The target was a DUF6935 domain-containing protein, and its designed partner was a minibinder of 67 residues.

Target sequence: MNLSEFKKLWDKLGTTEEGAIKCYIIGAIEYVNGNDDGEKMCAMTIPKNYLNKKGLLGPSEKYLLTHMKEQPDTPKSYLGGTPENDYAYSYDNDLVVLENKSQRGEKSSKLFIQSGGKDFPTPVRLRKNKHGYWKLFSTGSIATGVKETEDDDF

Starting binder: GFFFFFSEKELYRILLKLKKMSIDEIKKYLKGKSKEEILVILIYFSAVVEDNSDKAESLLRYFFDNQ

The two are predicted to dock like this:
Amino acid sequence: MNLSEFKKLWDKLGTTEEGAIKCYIIGAIEYVNGNDDGEKMCAMTIPKNYLNKKGLLGPSEKYLLTHMKEQPDTPKSYLGGTPENDYAYSYDNDLVVLENKSQRGEKSSKLFIQSGGKDFPTPVRLRKNKHGYWKLFSTGSIATGVKETEDDDF
Amino acid sequence: GFFFFFSEKELYRILLKLKKMSIDEIKKYLKGKSKEEILVILIYFSAVVEDNSDKAESLLRYFFDNQ
């Protein structure tokens, strides 16, 4: 996916909490798959005041992407990836939102999403900006590691 | 799974300690650890079902962003 395609996706999906989180995860997947534009994709989904002067990720967010690149199944686990399917994912998949744990406000929300490779839910905090886009104010929990792929060499 | 720099039991004990600490206490506890150790501790701390995400994000900014 190139940045132009991602921008169209962001304009469509970034108006909901789960759509904004999905866009961050797509950017993270693009990054772990070797697309350097994945950093810029993630940067669109976080608050501008978390960005450096060039509009790119600051050191903390960049460390999170580097960490996920060492465990690339981590972001894939939110879009269909499990140990049983070798973390096969699709951008057409929706996030699994645990609505009973989540709190949705008019301009501020805390969602719990389910990874296919972890037993515990992942909390994500978001706020809606003045243009109607939701921005991720917490991304660290997304980067927690996942279970290893099952070996089916029988 | 396996945690990078800690056994699962060790990481769990660290997270329980951090849960009871103020931000300043956590800064002191994490002082002198490697950036990789701090990252692992804080991302798992932010993932705890309790509402620790504000502390974890503040600490991530403190240790990794220019201050």
């Amino acid at each position: 996916m190139n940045l132009s395609e991602f921008k169209k996706l962001w304009d469509k999906l970034g108006t909901t909490e789960e759509g904004a989180i999905k866009c961050y995860i797509i950017g993270a997947i693009e990054y772990v798959n070797g697309n350097d534009d994945g950093e810029k994709m993630c940067a669109m989904t976080i608050p501008k005041n978390y960005l450096n002067k060039k509009g790119l990720l600051g050191p903390s967010e960049k460390y999170l992407l580097t960490h996920m690149k060492e465990q690339p199944d981590t972001p894939k686990s939110y879009l269909g990836g499990t140990p049983e399917n070798d973390y096969a994912y699709s951008y057409d998949n929706d996030l699994v939102v645990l609505e009973n744990k989540s709190q949705r406000g008019e301009k501020s929300s805390k969602l719990f999403i389910q990874s296919g490779g972890k037993d515990f839910p992942t909390p994500v905090r978001l706020r809606k900006n003045k243009h109607g886009y939701w921005k991720l104010f917490s991304t660290g929990s997304i980067a927690t590691g996942v279970k290893e792929t099952e070996d089916d060499d029988f | 799974g396996f945690f990078f720099f800690f056994s699962e039991k060790e990481l769990y004990r660290i997270l329980l300690k951090l849960k009871k600490m103020s931000i300043d206490e956590i800064k002191k506890y994490l002082k002198g650890k490697s950036k990789e150790e701090i990252l692992v501790i804080l991302i798992y701390f932010s993932a705890v079902v309790e509402d620790n995400s504000d502390k974890a994000e503040s600490l991530l900014r403190y240790f990794f962003d220019n201050q």

The site on the target included a helical stretch bearing S60, E61, Y63, H67 and E70, a run of mostly small residues from S138 to G145, the ring of F120, and two basic strand residues, K110 and R125. The starting binder met it mainly with helices 3 and 4. All structures and outcomes here were computed by modelling and comparing complexes, and none was measured.

With E36K installed, the design was predicted to be a superior binder to the starting one. In helix 3, the binder's glutamate had made no steady target contact, whereas the lysine hydrogen-bonded to target H67 and formed a salt bridge with target E70. Offering a positive charge to an acidic neighbour probably explained the gain, even though binder I43 stopped packing against H67. This mutant became the incumbent, the best design so far and the basis for further mutation.

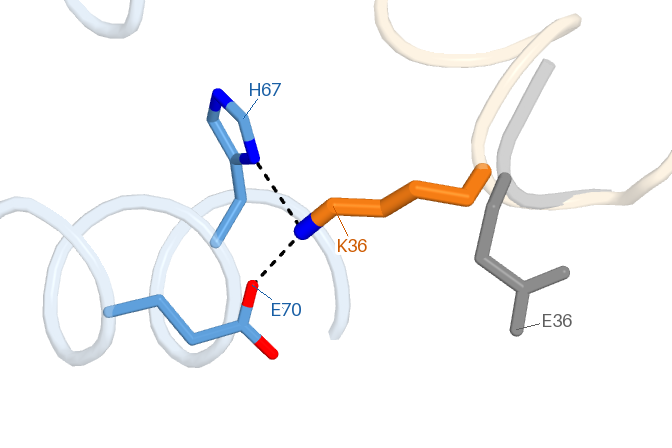
E36K beside target H67 and E70, with the old side chain gray, the new one orange and target residues blue. Only one of the repeated predictions is pictured each time, with dashes for its possible hydrogen bonds; the text follows the consensus of the predictions, so the two can differ.

The mutant G1S+K33F+D54E had a lower predicted affinity than the incumbent. Binder position 1 still only grazed the target, position 33 stayed out of contact, and E54 kept the salt bridge to target R125 while adding packing. Binder E57 also paired with R125 but lost its hydrogen bond to the target's G140 backbone, and binder K36 lost its bridge to target E70. Those losses may have outweighed the gains, though no single mutation could be blamed.

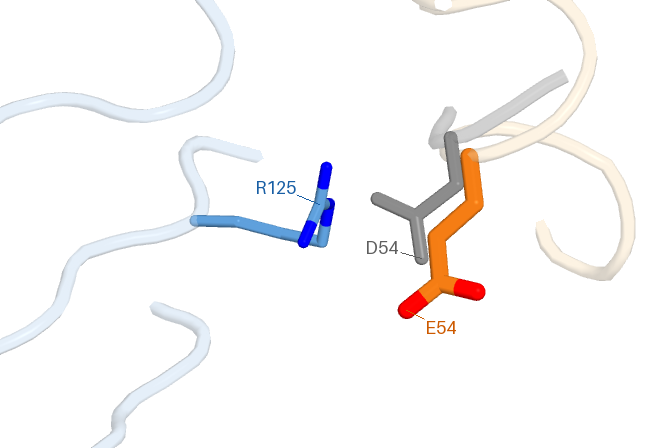
D54E beside target R125.

After V40I, the binder was modelled as holding the target more tightly than the incumbent did. The helix 3 valine had brushed target H67, while the isoleucine had no steady partner on the target, so direct contact did not explain the gain. Binder S46 now packed against target S141, perhaps because the extra carbon changed how the helix sat. V40I was kept.

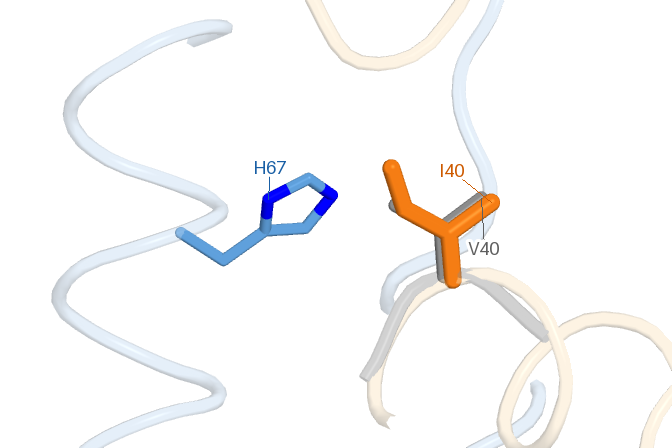
V40I near target H67.

For R61D+F64Y+D65E, the computed affinity was far below the incumbent's. In helix 4, binder R61 had rested on target Y50, F64 had lain against target S60 and Y63, and D65 had hydrogen-bonded to S60. The mutant could not be placed reliably, so its contacts were unknown. Reversing a charge near the target's acidic E61 was one plausible cause, but the three mutations were not separated.

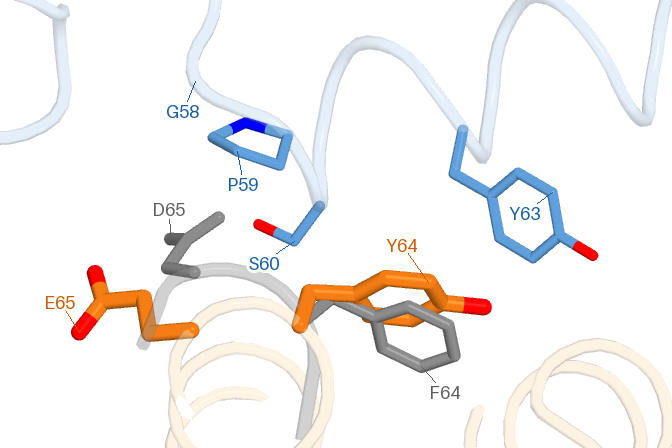
D65E and F64Y, laid onto the earlier design's pose, with target G58, P59, S60 and Y63.

When L39V+F64L was engineered in, the target was predicted to find the binder a looser partner. Binder L39 had reached both Y63 and H67 on the target, but the shorter valine reached only Y63. Binder L64 retained the phenylalanine's partners, target S60 and Y63, while binder E50 lost a backbone hydrogen bond to target K110. The smaller side chains probably covered the target helix less fully, and neither was kept.

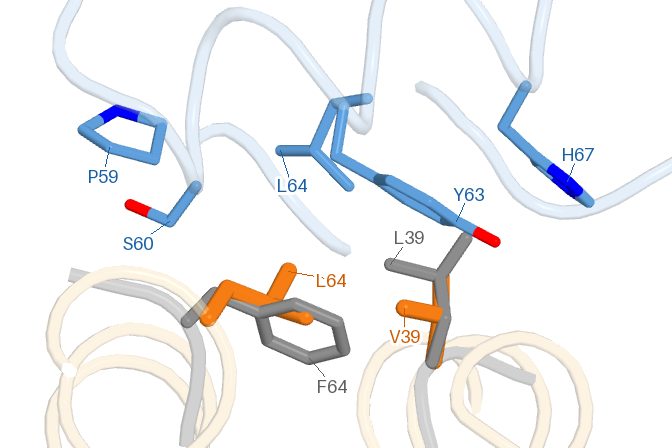
L39V and F64L against target S60, Y63 and H67.

With G1S+S46G+E57M installed, the design came out as a superior binder in the prediction. Binder S1 only skimmed the target. In helix 3, G46 replaced the serine's packing on target S141 with a backbone hydrogen bond, and neighbouring A47 gained one too, suggesting a closer approach. In helix 4, E57 had hydrogen-bonded to the target backbone at T139 and G140 but sat near the like charge of target E61. Methionine gave up those bonds and packed against target E61 and S138, plausibly relieving repulsion. Binder K35 and K36 also gained contacts with target Y63, while E50 lost its bond to target K110. The credit could not be divided, and all three mutations were carried forward.

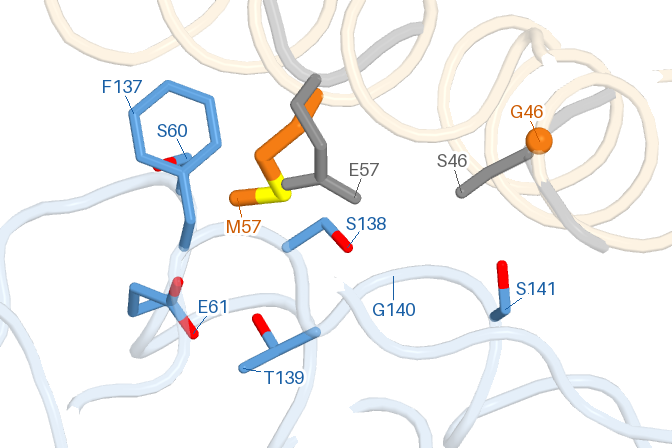
S46G and E57M with target E61 and the stretch from F137 to S141.

The mutant E50P+S53D showed increased predicted affinity relative to the incumbent. Binder loop position 50 made no steady contact before or after. In helix 4, S53 had only grazed the target, but aspartate formed salt bridges with target K110 and R125 and packed against P123 and R125. An acid suited this basic patch and seemed the likelier contributor, although proline may have helped by stiffening the loop. Both joined the incumbent.

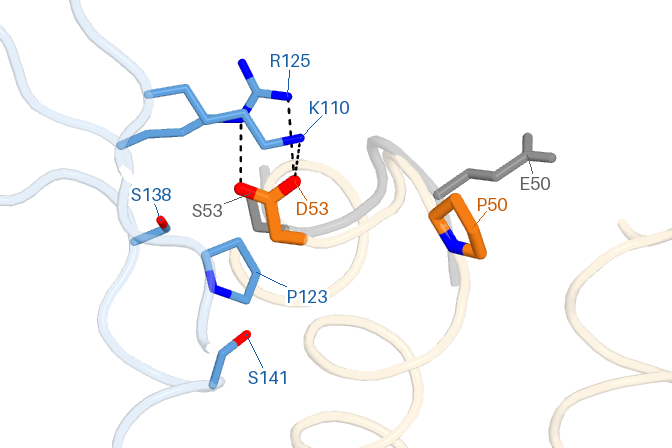
E50P and S53D with target K110, P123 and R125.

After F2L+D54E+R61L, the binder was expected to hold on far more loosely than the incumbent, and no dependable pose emerged. Binder F2 had lacked steady contact, and D54 had leaned on target R125. By now, binder R61 packed against target Y50, formed a salt bridge with target E61 and hydrogen-bonded to the target's F137 backbone. Leucine could supply neither polar interaction, making R61L the leading suspect.

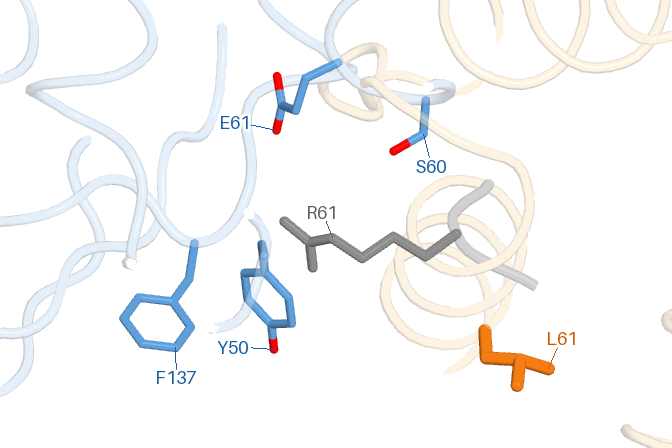
R61L, laid onto the earlier design's pose, with target Y50, S60, E61 and F137.

For F2Y+A47F+V48S, the modelled affinity was far lower than the incumbent's. In helix 3, binder A47 and V48 had both rested against target F120, with A47 also engaging target S141. The mutant's placement was too uncertain to yield new contacts. Replacing valine with a small polar serine may have removed useful hydrophobic cover from F120, although the other mutations could have contributed.

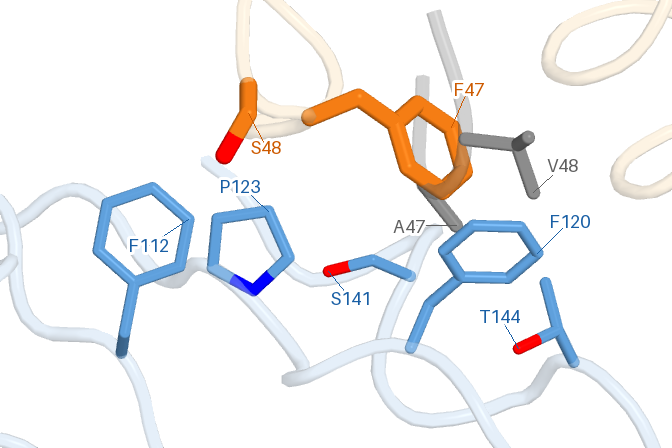
A47F and V48S near target F120, S141 and T144.

When A47Y alone was engineered in, the target was predicted to find the binder an essentially unchanged partner. Tyrosine preserved the alanine's contacts, added packing against target K118 and T144, and hydrogen-bonded to the target's F120 backbone. Extra contacts thus did not guarantee a gain, and alanine stayed. Because an aromatic ring fitted here, bulk at position 47 alone seemed a poor explanation for the previous mutant's decline.

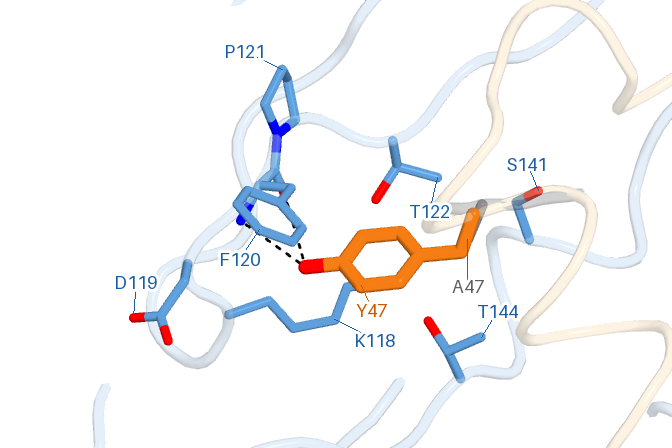
A47Y among target K118, F120, S141 and T144.

With S1N+K36Y+L60Q installed, the design was predicted to be a far inferior binder, with no reliable position on the target. Binder S1 and L60 had made only glancing contacts, whereas K36 had engaged target Y63, H67 and E70. Tyrosine could not reproduce the lysine's salt bridge, and a polar glutamine at position 60 might also have disturbed packing around helix 4.

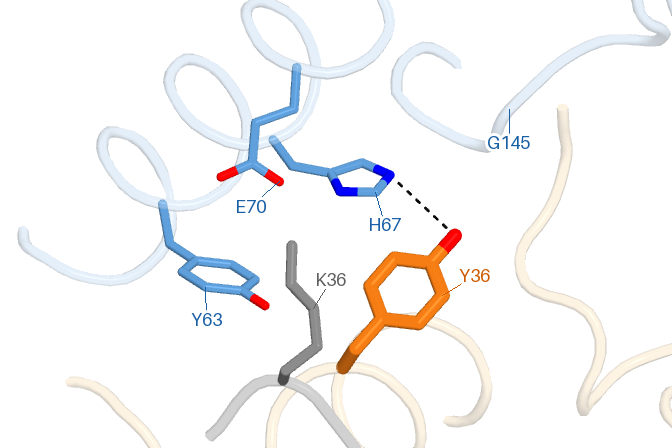
K36Y with target Y63, H67, E70 and G145.

The mutant I40A had a sharply decreased predicted affinity relative to the incumbent. Isoleucine had scarcely reached target H67, and alanine made no steady contact. Nearby, binder K36 lost its hydrogen bonds to target Y63 and H67, although binder K35 gained one to Y63. Taken with V40I, this suggested that hydrophobic bulk at position 40 supported the interface indirectly, with isoleucine ahead of valine and alanine poorly suited.

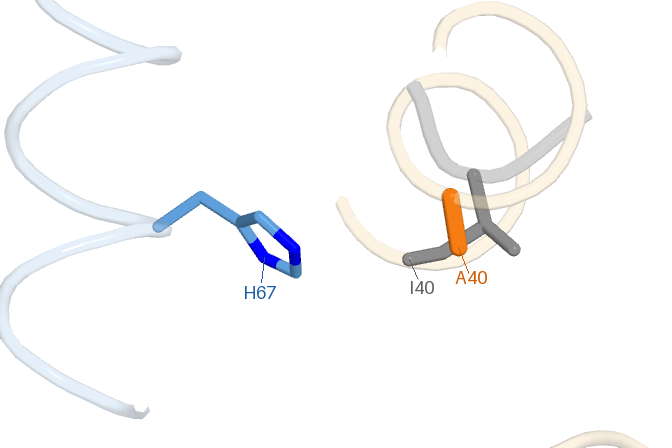
I40A near target H67.

After D54E alone, the modelled binder held on about as tightly as the incumbent. The longer acid kept its packing against target R125 and added a salt bridge, while binder K36 lost its hydrogen bond to target H67. The changes may have offset each other, or a further acid may have offered little with binder D53 already paired to R125. Aspartate stayed, and the result strengthened the suspicion against R61L in F2L+D54E+R61L.

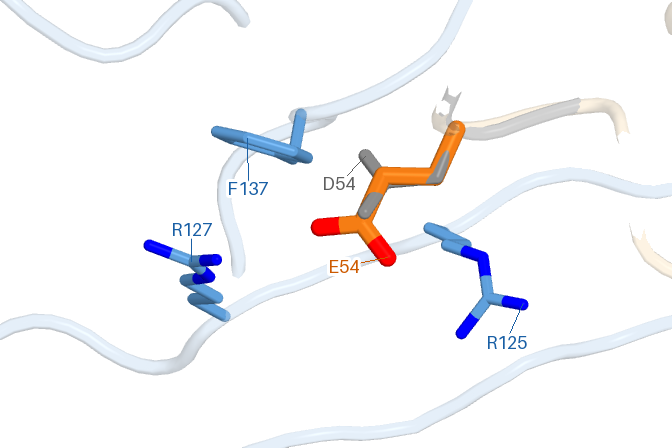
D54E with target R125, R127 and F137.

For E8K+K36E, the computed affinity fell far below the incumbent's, and the complex could not be modelled with confidence. Binder E8, in helix 1, had made no steady target contact. K36E put a negative charge back where lysine had paired with target E70. That echoed the E36K result in reverse and was the likely cause, although an effect of E8K could not be excluded.

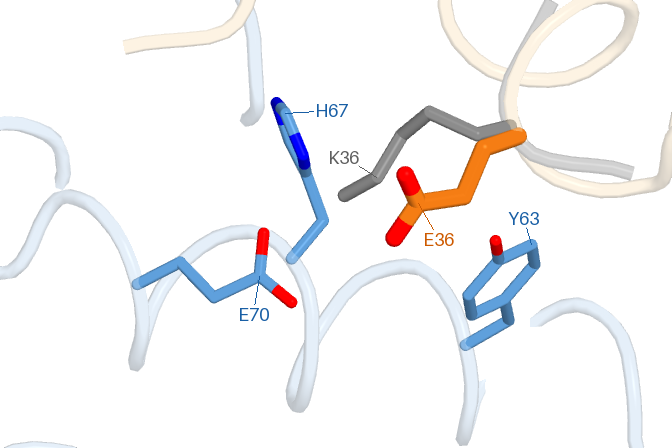
K36E, laid onto the earlier design's pose, with target Y63, H67 and E70.

When F2Y was introduced by itself, the target was expected to find the binder much the same partner. The loop phenylalanine had no lasting contact, and tyrosine merely brushed target Q71. The mutation was not kept, but its neutrality pointed further toward V48S, or its combination with A47F, as the trouble in F2Y+A47F+V48S.

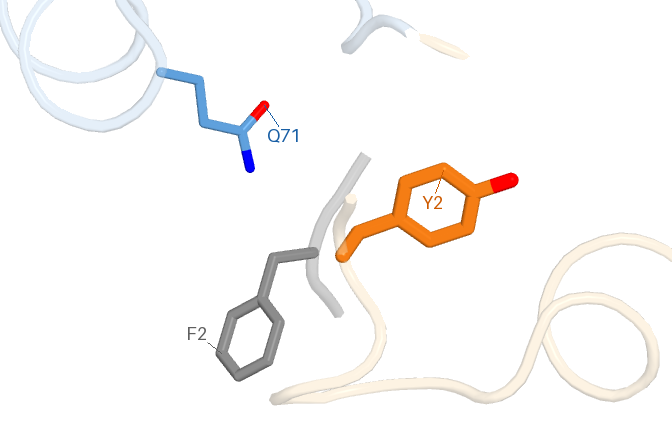
F2Y near target Q71.

With F2N+I43Q+D65H installed, the prediction was for a far inferior binder with no trustworthy pose. Binder I43 had nestled against target G140, A143 and T144, a surface probably better served by a hydrophobic side chain than by glutamine. Histidine may also have disrupted the hydrogen bonds from binder D65 to target S60. Either seemed a likelier cause than the change at position 2, which had lacked steady contact.

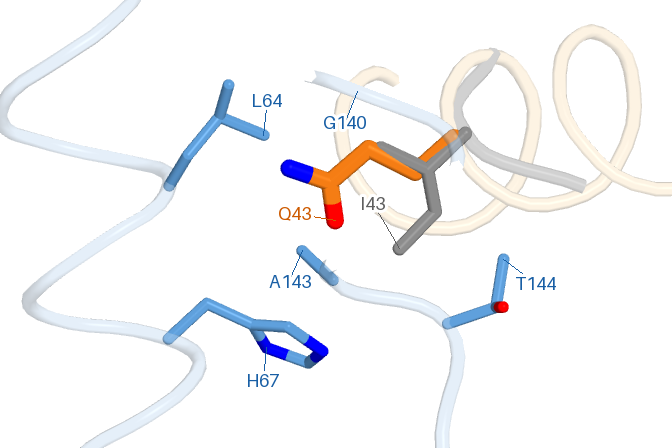
I43Q, laid onto the earlier design's pose, with target L64, H67, G140, A143 and T144.

The mutant F2L+R61F+F64W had a greatly decreased predicted affinity, and its contacts could not be established. Phenylalanine at binder position 61 could not replace the arginine's polar bonds to target E61 and F137. Tryptophan may also have been too large where binder F64 had fitted against target P59, S60 and Y63. The individual effects remained unresolved, and the incumbent stood.

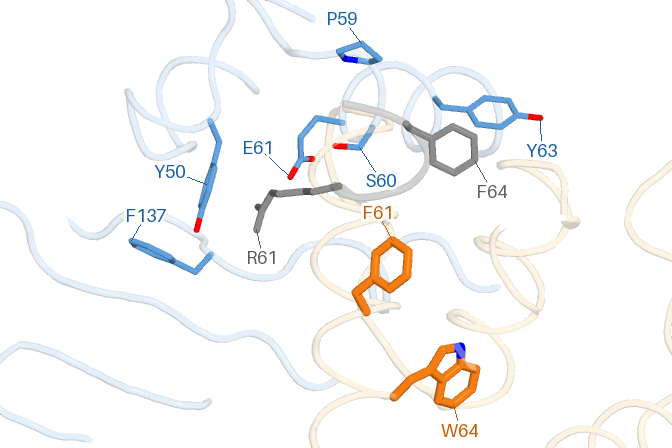
R61F and F64W, laid onto the earlier design's pose, with target Y50, P59, S60, E61, Y63 and F137.

The best design overall carried G1S+E36K+V40I+S46G+E50P+S53D+E57M. It was predicted to bind far better than the starting design, through a confidently modelled interface.

Final binder: SFFFFFSEKELYRILLKLKKMSIDEIKKYLKGKSKKEILIILIYFGAVVPDNDDKAMSLLRYFFDNQ

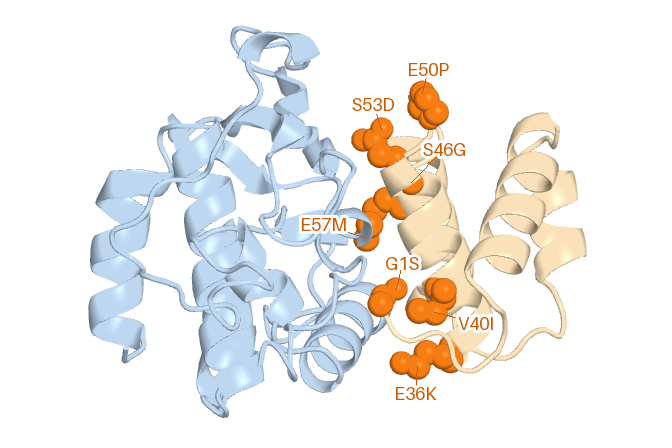
The whole final complex, with the target pale blue, the binder pale orange and side chains that differ from the start as orange spheres.

The predictions favored a binder whose helices 3 and 4 matched the target's charges: lysine at position 36 for target E70, aspartate at 53 for target K110 and R125, and arginine at 61 with uncharged methionine at 57 near target E61. They also favored hydrophobic cover, with binder L39 and F64 on target Y63, I43 and Y44 on target T144, and V48 on target F120, supported indirectly by a bulky I40. Binder G46 appeared to allow a close backbone approach to target S141, and binder D65 supplied hydrogen bonds to target S60. Of these preferences, only those at positions 36 and 40 were isolated by single mutations, and the rest were inferred from combinations or contacts. Binder positions 2 and 47 accepted tyrosine, and 54 glutamate, without benefit. The predictions argued against an acid at 36 or alanine at 40 and, less directly, against replacing R61, resizing L39 or F64, or putting polar side chains at 43 and 48.